A nanobody against a PIN family toxin component

The surface this nanobody covers is largely polar and loop-rich, with exposed glutamates, an asparagine and an arginine around a glycine-containing stretch of helix. It belongs to a putative PIN family toxin from a toxin-antitoxin system. Nothing here has been measured: every structure and every effect on binding is a prediction.

Target sequence: MIRAVIDTNIIISGLFWRGLPKQVFEAVIEGRFVALTSQALLDELYDALNQNKFAANFAAIEMTADRFMNRYGTIVEQVESSEVPFDVIRDPKDRAVLGCAIGGNADCIVSGDKDLLVLKSYEGIPILTAAQFLQRLEET

Starting nanobody: QVQLVESGGGLVQAEGSLRLSCLVSGDGFSTYPIGWYRQAPGKQREFVARIRDEEHIIYADSVRGRFTISKDNSKKTLYLQMGSLQPEDTAVYYCRLIPRDSYWGQGTQVTVSS

In silico complex, binder last:
């Protein structure tokens, strides 16, 4: 079964809006692959979901950030993250994605972030768009 | 604290084979991914292979099909079986227990002559 790290913005986009991120999010919920996370990524997701700008989105789906995180936490596999040097990528949130993937020995990373995507891979771990990842899931 | 000791390097002719070992003392060998890296003179250290268990193995493209990573949890030993060696494989080889990022061994030299 594929083991993948999903960038926080894909999870947020998939939770609230239609599109390819939604299909990735649904694949997590359906258990079609193992979604890896770390404490740093869970903290980032929680902090992002608690921003006031998502209050209407949560109301529309009759959910709260706390309830979502409790359910999401039971579905994903938490791993200990590896440190990634700042000269690999400057954004600490992007380093947290890479560190989770290395620490969990992920098969791939799924992201829409250009700074991650330009790397193409990191220490043997390919970095895929949502479209590329969904194609890989269909091939397995 | 964790200590890593690489061994098994040496001089070998092209198309030859070597088996590297990495003995790990300390906690985490069975729990965390562990891998091989290499550094040729004047180059940056590069990833070679990583294993968490027999179903979770990743190779660099340059070594896939030629190298085999394995480990023995009872001996706390990581192995790298290197076949079809080429001069470009000449490097100091290091093992690394992930995410124990500060712990590198002293390395073992592999030299492949043409």
């Amino acid at each position: 079964m594929i083991r993948a790290v999903i960038d926080t913005n894909i999870i947020i986009s998939g939770l609230f809006w239609r599109g390819l991120p939604k299909q990735v999010f649904e694949a997590v919920i359906e258990g079609r692959f193992v979604a890896l996370t770390s404490q740093a990524l869970l903290d980032e997701l929680y902090d992002a979901l608690n921003q006031n700008k998502f209050a209407a989105n949560f109301a529309a789906i009759e959910m709260t950030a706390d309830r979502f995180m409790n359910r999401y936490g039971t579905i994903v596999e938490q791993v200990e993250s590896s440190e990634v040097p700042f000269d690999v990528i400057r954004d600490p949130k992007d380093r947290a994605v890479l560190g989770c993937a290395i620490g969990g020995n992920a098969d791939c990373i799924v992201s829409g972030d250009k700074d991650l995507l330009v790397l193409k891979s990191y220490e043997g771990i390919p970095i895929l768009t949502a479209a590329q990842f969904l194609q890989r899931l269909e091939e397995t | 604290q964790v200590q890593l000791v690489e061994s098994g390097g040496g001089l070998v002719q092209a198309e030859g084979s070597l088996r590297l070992s990495c003995l790990v003392s300390g906690d985490g060998f069975s729990t965390y991914p562990i891998g091989w890296y290499r550094q040729a003179p004047g180059k940056q250290r590069e990833f070679v292979a990583r294993i968490r268990d027999e179903e979770h193995i990743i190779y660099a493209d340059s070594v896939r099909g030629r190298f085999t990573i394995s480990k023995d949890n009872s001996k706390k030993t990581l192995y790298l079986q290197m076949g079809s060696l080429q001069p470009e494989d000449t490097a100091v080889y290091y093992c690394r227990l992930i995410p124990r990022d500060s712990y590198w061994g002293q390395g073992t030299q592999v030299t492949v002559s043409s």

Numbering runs sequentially along each chain, not by an antibody scheme. At the outset, the binder's Y32 and P99 lie along the target's E80–E83 loop, and its P33, R50, H56 and I58 surround target N105. Binder Y37, F47, R50 and R96 meet target E123. Each trial is compared with the working design, the best one so far.

With P33K/P99L, predicted binding gets much worse. Binder P33 in CDR1 rests against target N105, and P99 in CDR3 against E80, S81 and S82, but the variant has no reliable pose. Replacing two compact, rigid residues may disturb both loops, though neither mutation can be blamed alone.

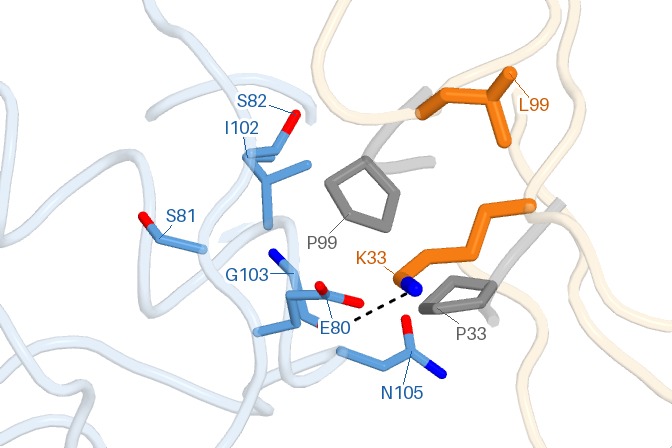
P33K/P99L near target E80–S82, I102, G103 and N105, with old side chains gray, new ones orange and target residues blue. Each close-up shows one of several predicted models, with close polar atoms joined by dashes; the text counts only contacts that most of the models share.

For Y32R, predicted binding is about unchanged. The tyrosine hydrogen-bonds to target E80 and packs against it, whereas the arginine only grazes it. The charges are complementary, but no salt bridge forms, and the tyrosine stays.

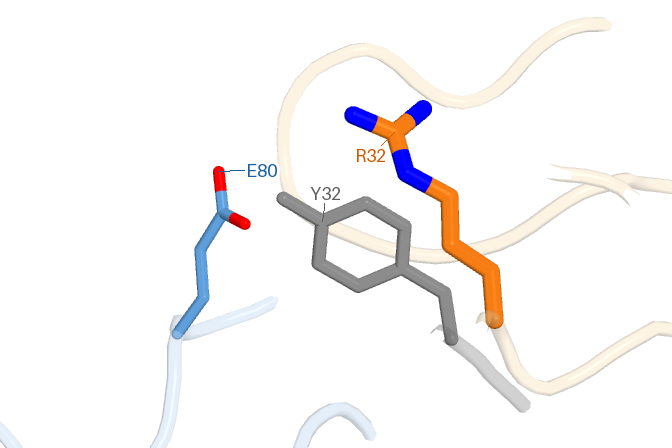
Y32R beside target E80.

R52E/P99S is likely to be very detrimental to binding. Binder R52 in CDR2 sits near the like-charged target R3 but also forms a salt bridge with E77. A glutamate could trade one repulsion for another, while serine frees the backbone where P99 meets the target's E80–S82. With no trustworthy pose, these effects cannot be separated.

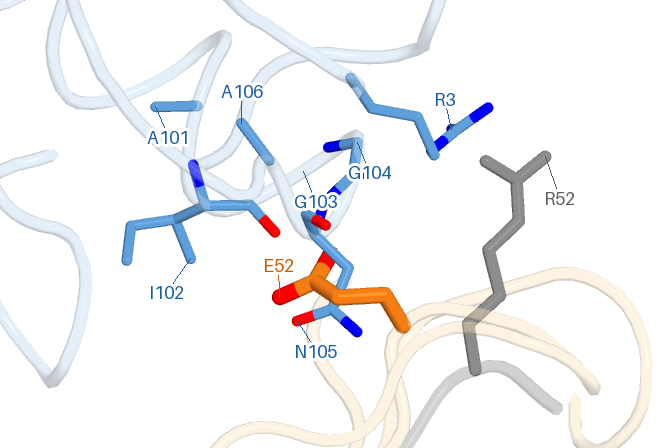
R52E, laid onto the earlier design's pose, near target R3 and A101–A106.

Against the working design, H56E is expected to bind worse. The CDR2 histidine packs on target R3 and hydrogen-bonds to N105 through its own backbone. An acid near R3 sounds attractive, but the variant cannot be placed with confidence, so charge matching alone seems insufficient.

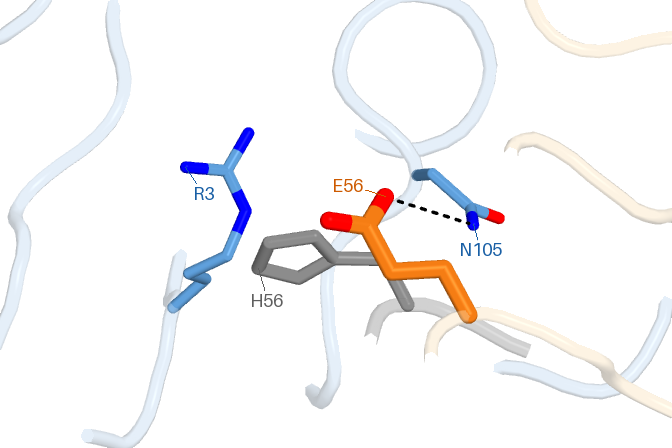
H56E beside target R3 and N105.

R50N/I51L is predicted to reduce affinity sharply. Binder R50 packs on and hydrogen-bonds to target N105, and holds E123 through both a salt bridge and a backbone hydrogen bond. I51 only brushes N105. No dependable pose emerges. Asparagine lacks the reach and charge to span these partners, making it the likelier culprit, although the pair does not prove it.

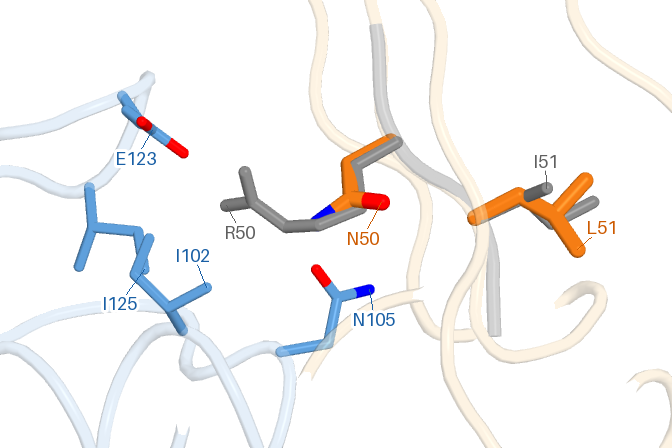
R50N/I51L, laid onto the earlier design's pose, near target I102, N105, E123 and I125.

H56N is worth a look, because it greatly improves predicted binding. The asparagine gives up the histidine's packing on target R3 and keeps the backbone hydrogen bond to N105. It also packs on N105 and adds hydrogen bonds to that residue's side chain and backbone. A short amide, both donor and acceptor, seems well matched to this partner. Nearby, binder R52 settles against R3 and N105, while I58 loses its packing on N105. H56N enters the working design.

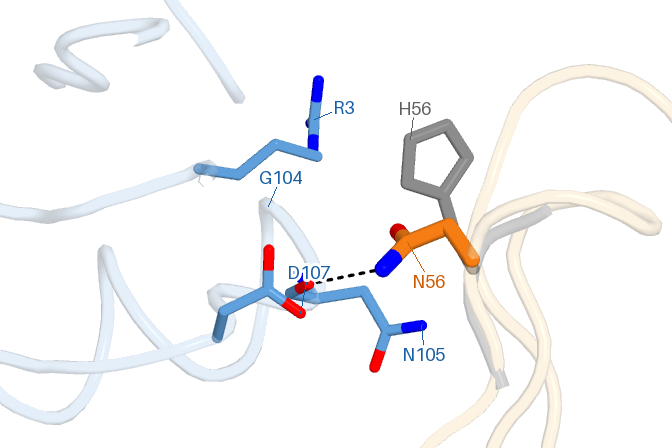
H56N among target R3, G104, N105 and D107.

When it comes to R96K, modelled binding gets much worse. In the working design this CDR3 arginine hydrogen-bonds to target S82 and forms a salt bridge with E123, but lysine holds no stable contact. The charge is conserved, so what matters is probably the reach of the guanidinium and its several hydrogen-bond donors.

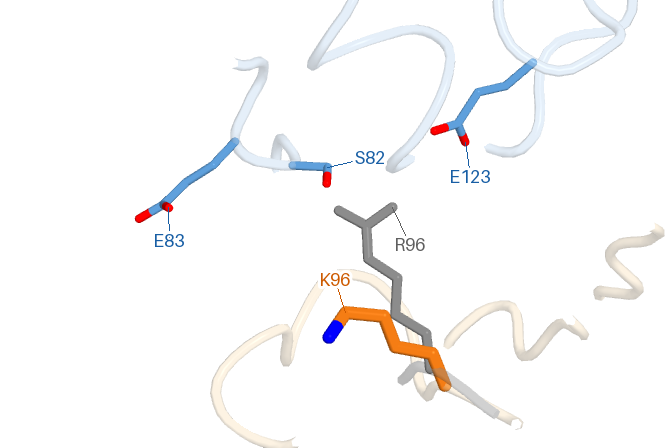
R96K near target S82, E83 and E123.

For P33F/I98M, predicted binding deteriorates severely. Binder P33 and I98 pack on target N105 and I102 respectively, and the variant yields no credible pose. A bulky ring and a longer, more flexible chain may fit these spots poorly, but their separate costs are unknown.

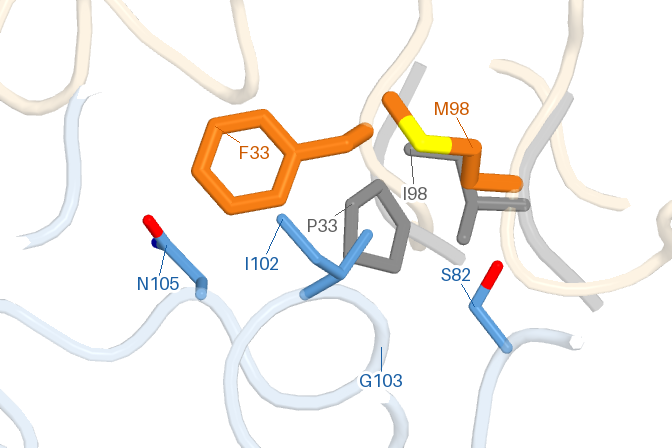
P33F/I98M near target S82, I102, G103 and N105.

I58T/P99S is likely to benefit binding. Threonine keeps the isoleucine's branched shape and its packing on target G124, while adding a hydrogen bond to N105. In CDR3, P99 by now only skims the target's E80–S82, whereas S99 makes a backbone hydrogen bond to S82. Binder R100 also gains a backbone-to-backbone bond with target E83, and R50 packs on I125. Removing proline plausibly lets the two loops pair, but either mutation could account for the gain. Both are carried forward, so P99S, earlier part of a losing pair, is at least tolerated here.

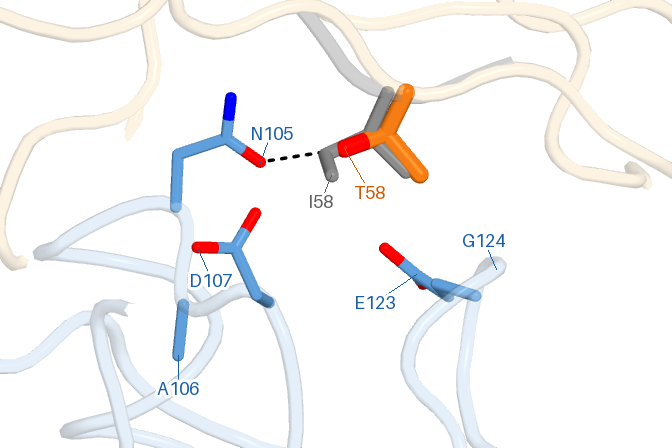
I58T near target N105, A106, D107, E123 and G124.

Relative to the working design, R96L probably binds far worse. Leucine cannot replace the arginine's bonds to target S82 and E123, and it finds no lasting contact. Binder S99 and R100 also lose their backbone bonds to S82, E80 and E83, and a new salt bridge from R100 to E80 does not make up for it. R96 may therefore help position CDR3 as well as gripping the target.

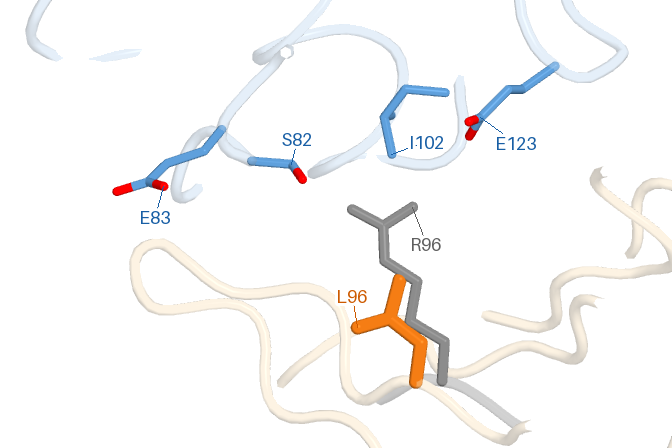
R96L near target S82, E83, I102 and E123.

The reversion N56H is computed to lower affinity steeply. Histidine returns to packing on target R3 and keeps just its own backbone bond to N105, giving up the asparagine's other contacts there. Binder R100 also loses a backbone bond to target E80. This supports the idea that engaging N105 is worth more at this position than leaning on R3.

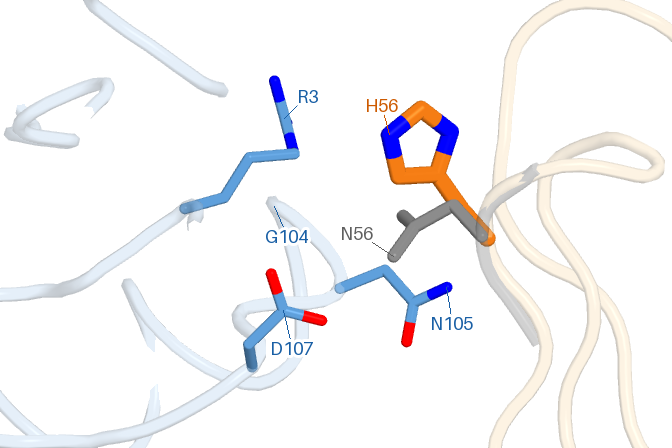
N56H among target R3, G104, N105 and D107.

Y32R deserves a second look, because it now improves predicted binding. The arginine replaces the tyrosine's hydrogen bond and packing on target E80 with a salt bridge, although binder R50 loses its packing on I125 and R100 its backbone bond to E80. The mutations adopted since its first trial may have shifted the binder enough for the charges to meet. Y32R joins the working design.

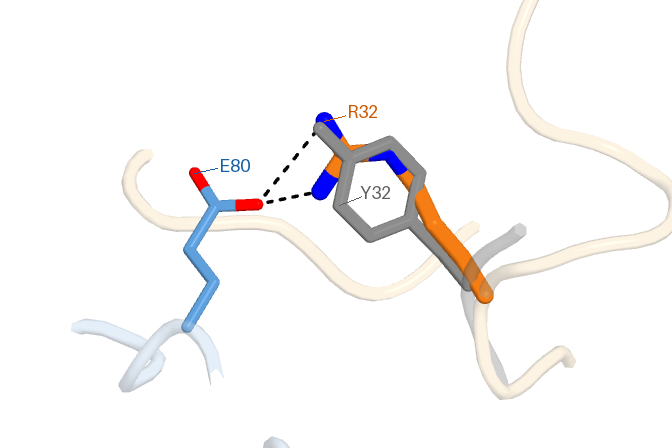
Y32R beside target E80.

With R50L, predicted binding gets much worse. Leucine can offer none of the arginine's polar bonds to target N105 and E123, and the variant has no convincing pose. This single mutation shows the position's importance directly, and fits the earlier suspicion about R50N.

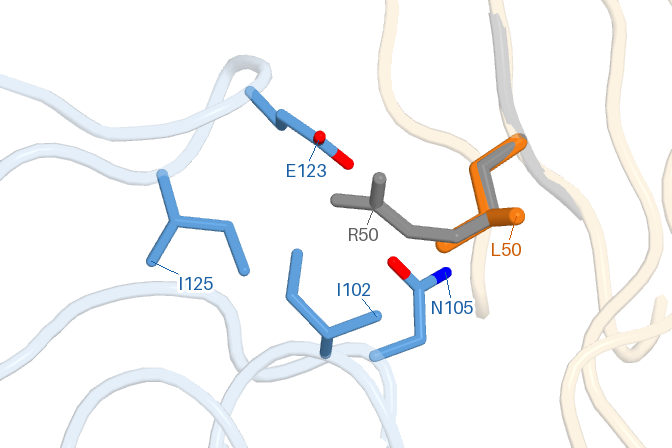
R50L, laid onto the earlier design's pose, near target I102, N105, E123 and I125.

For N56Q, modelled binding weakens. Glutamine has the same amide on a chain one methylene longer, yet it behaves like histidine, packing on target R3 and keeping only the backbone bond to N105. Binder R52 loses its packing on R3 and T58 its bond to N105, while R50 regains contact with I125. Length seems to matter as much as the functional group.

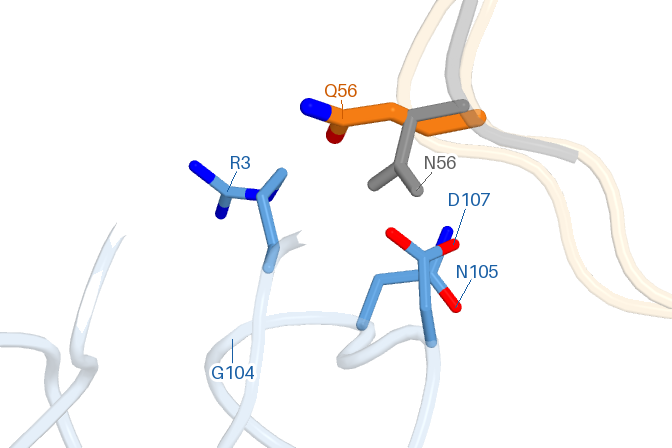
N56Q among target R3, G104, N105 and D107.

R32N/R52K is likely to harm binding badly. Asparagine cannot maintain R32's salt bridge with target E80, and lysine keeps R52's positive charge near target R3 without the flat guanidinium that may help it pack there. No reliable pose is found, and the loss cannot be assigned to either mutation.

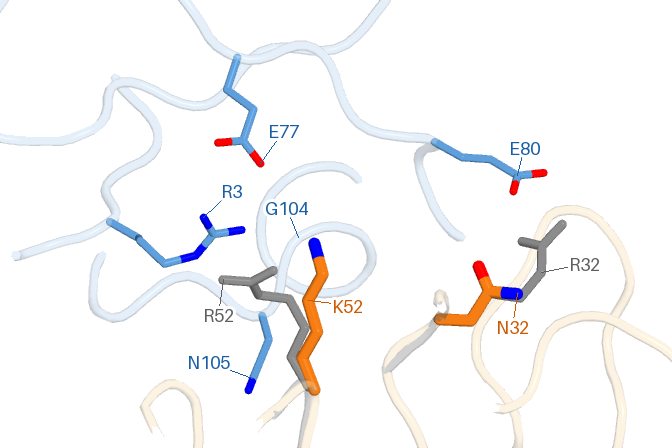
R32N/R52K, laid onto the earlier design's pose, near target R3, E77, E80, G104 and N105.

The best design overall carries Y32R/H56N/I58T/P99S. It is predicted to bind far better than the starting nanobody, with a confidently modelled interface.

Final sequence: QVQLVESGGGLVQAEGSLRLSCLVSGDGFSTRPIGWYRQAPGKQREFVARIRDEENITYADSVRGRFTISKDNSKKTLYLQMGSLQPEDTAVYYCRLISRDSYWGQGTQVTVSS

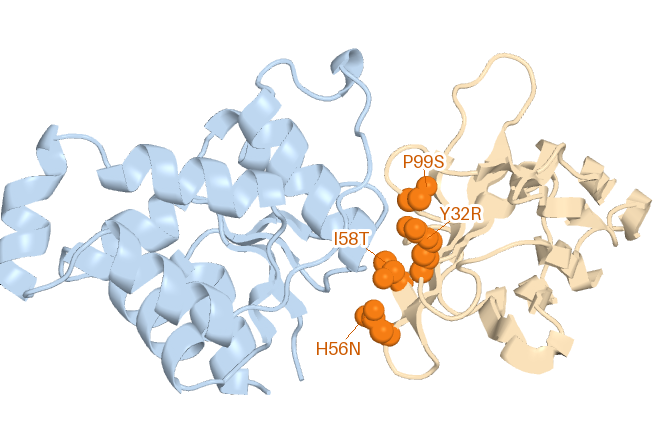
The final complex, with the target pale blue, the binder pale orange and side chains that differ from the start as orange spheres.

For this target, the predictions favor arginines at binder positions 50 and 96, holding target E123 while reaching N105 and S82 respectively. Framework Y37 and F47 also contact E123, though neither was varied. Around target N105, they favor short polar side chains, above all asparagine at 56, with threonine at 58. Along the target's E80–E83 loop, they favor arginine at 32, provided it can reach E80, and backbone hydrogen bonds from S99 and R100. The support for T58 and S99 comes only as a pair.

The predictions argue against leucine at 50 or 96, lysine at 96, and histidine, glutamine or glutamate at 56. Binder P33, R52 and I98 are sensible to keep, although they were changed only in losing pairs. Throughout, a matching charge or functional group appears to help only when the side chain has the length and shape to meet its partner.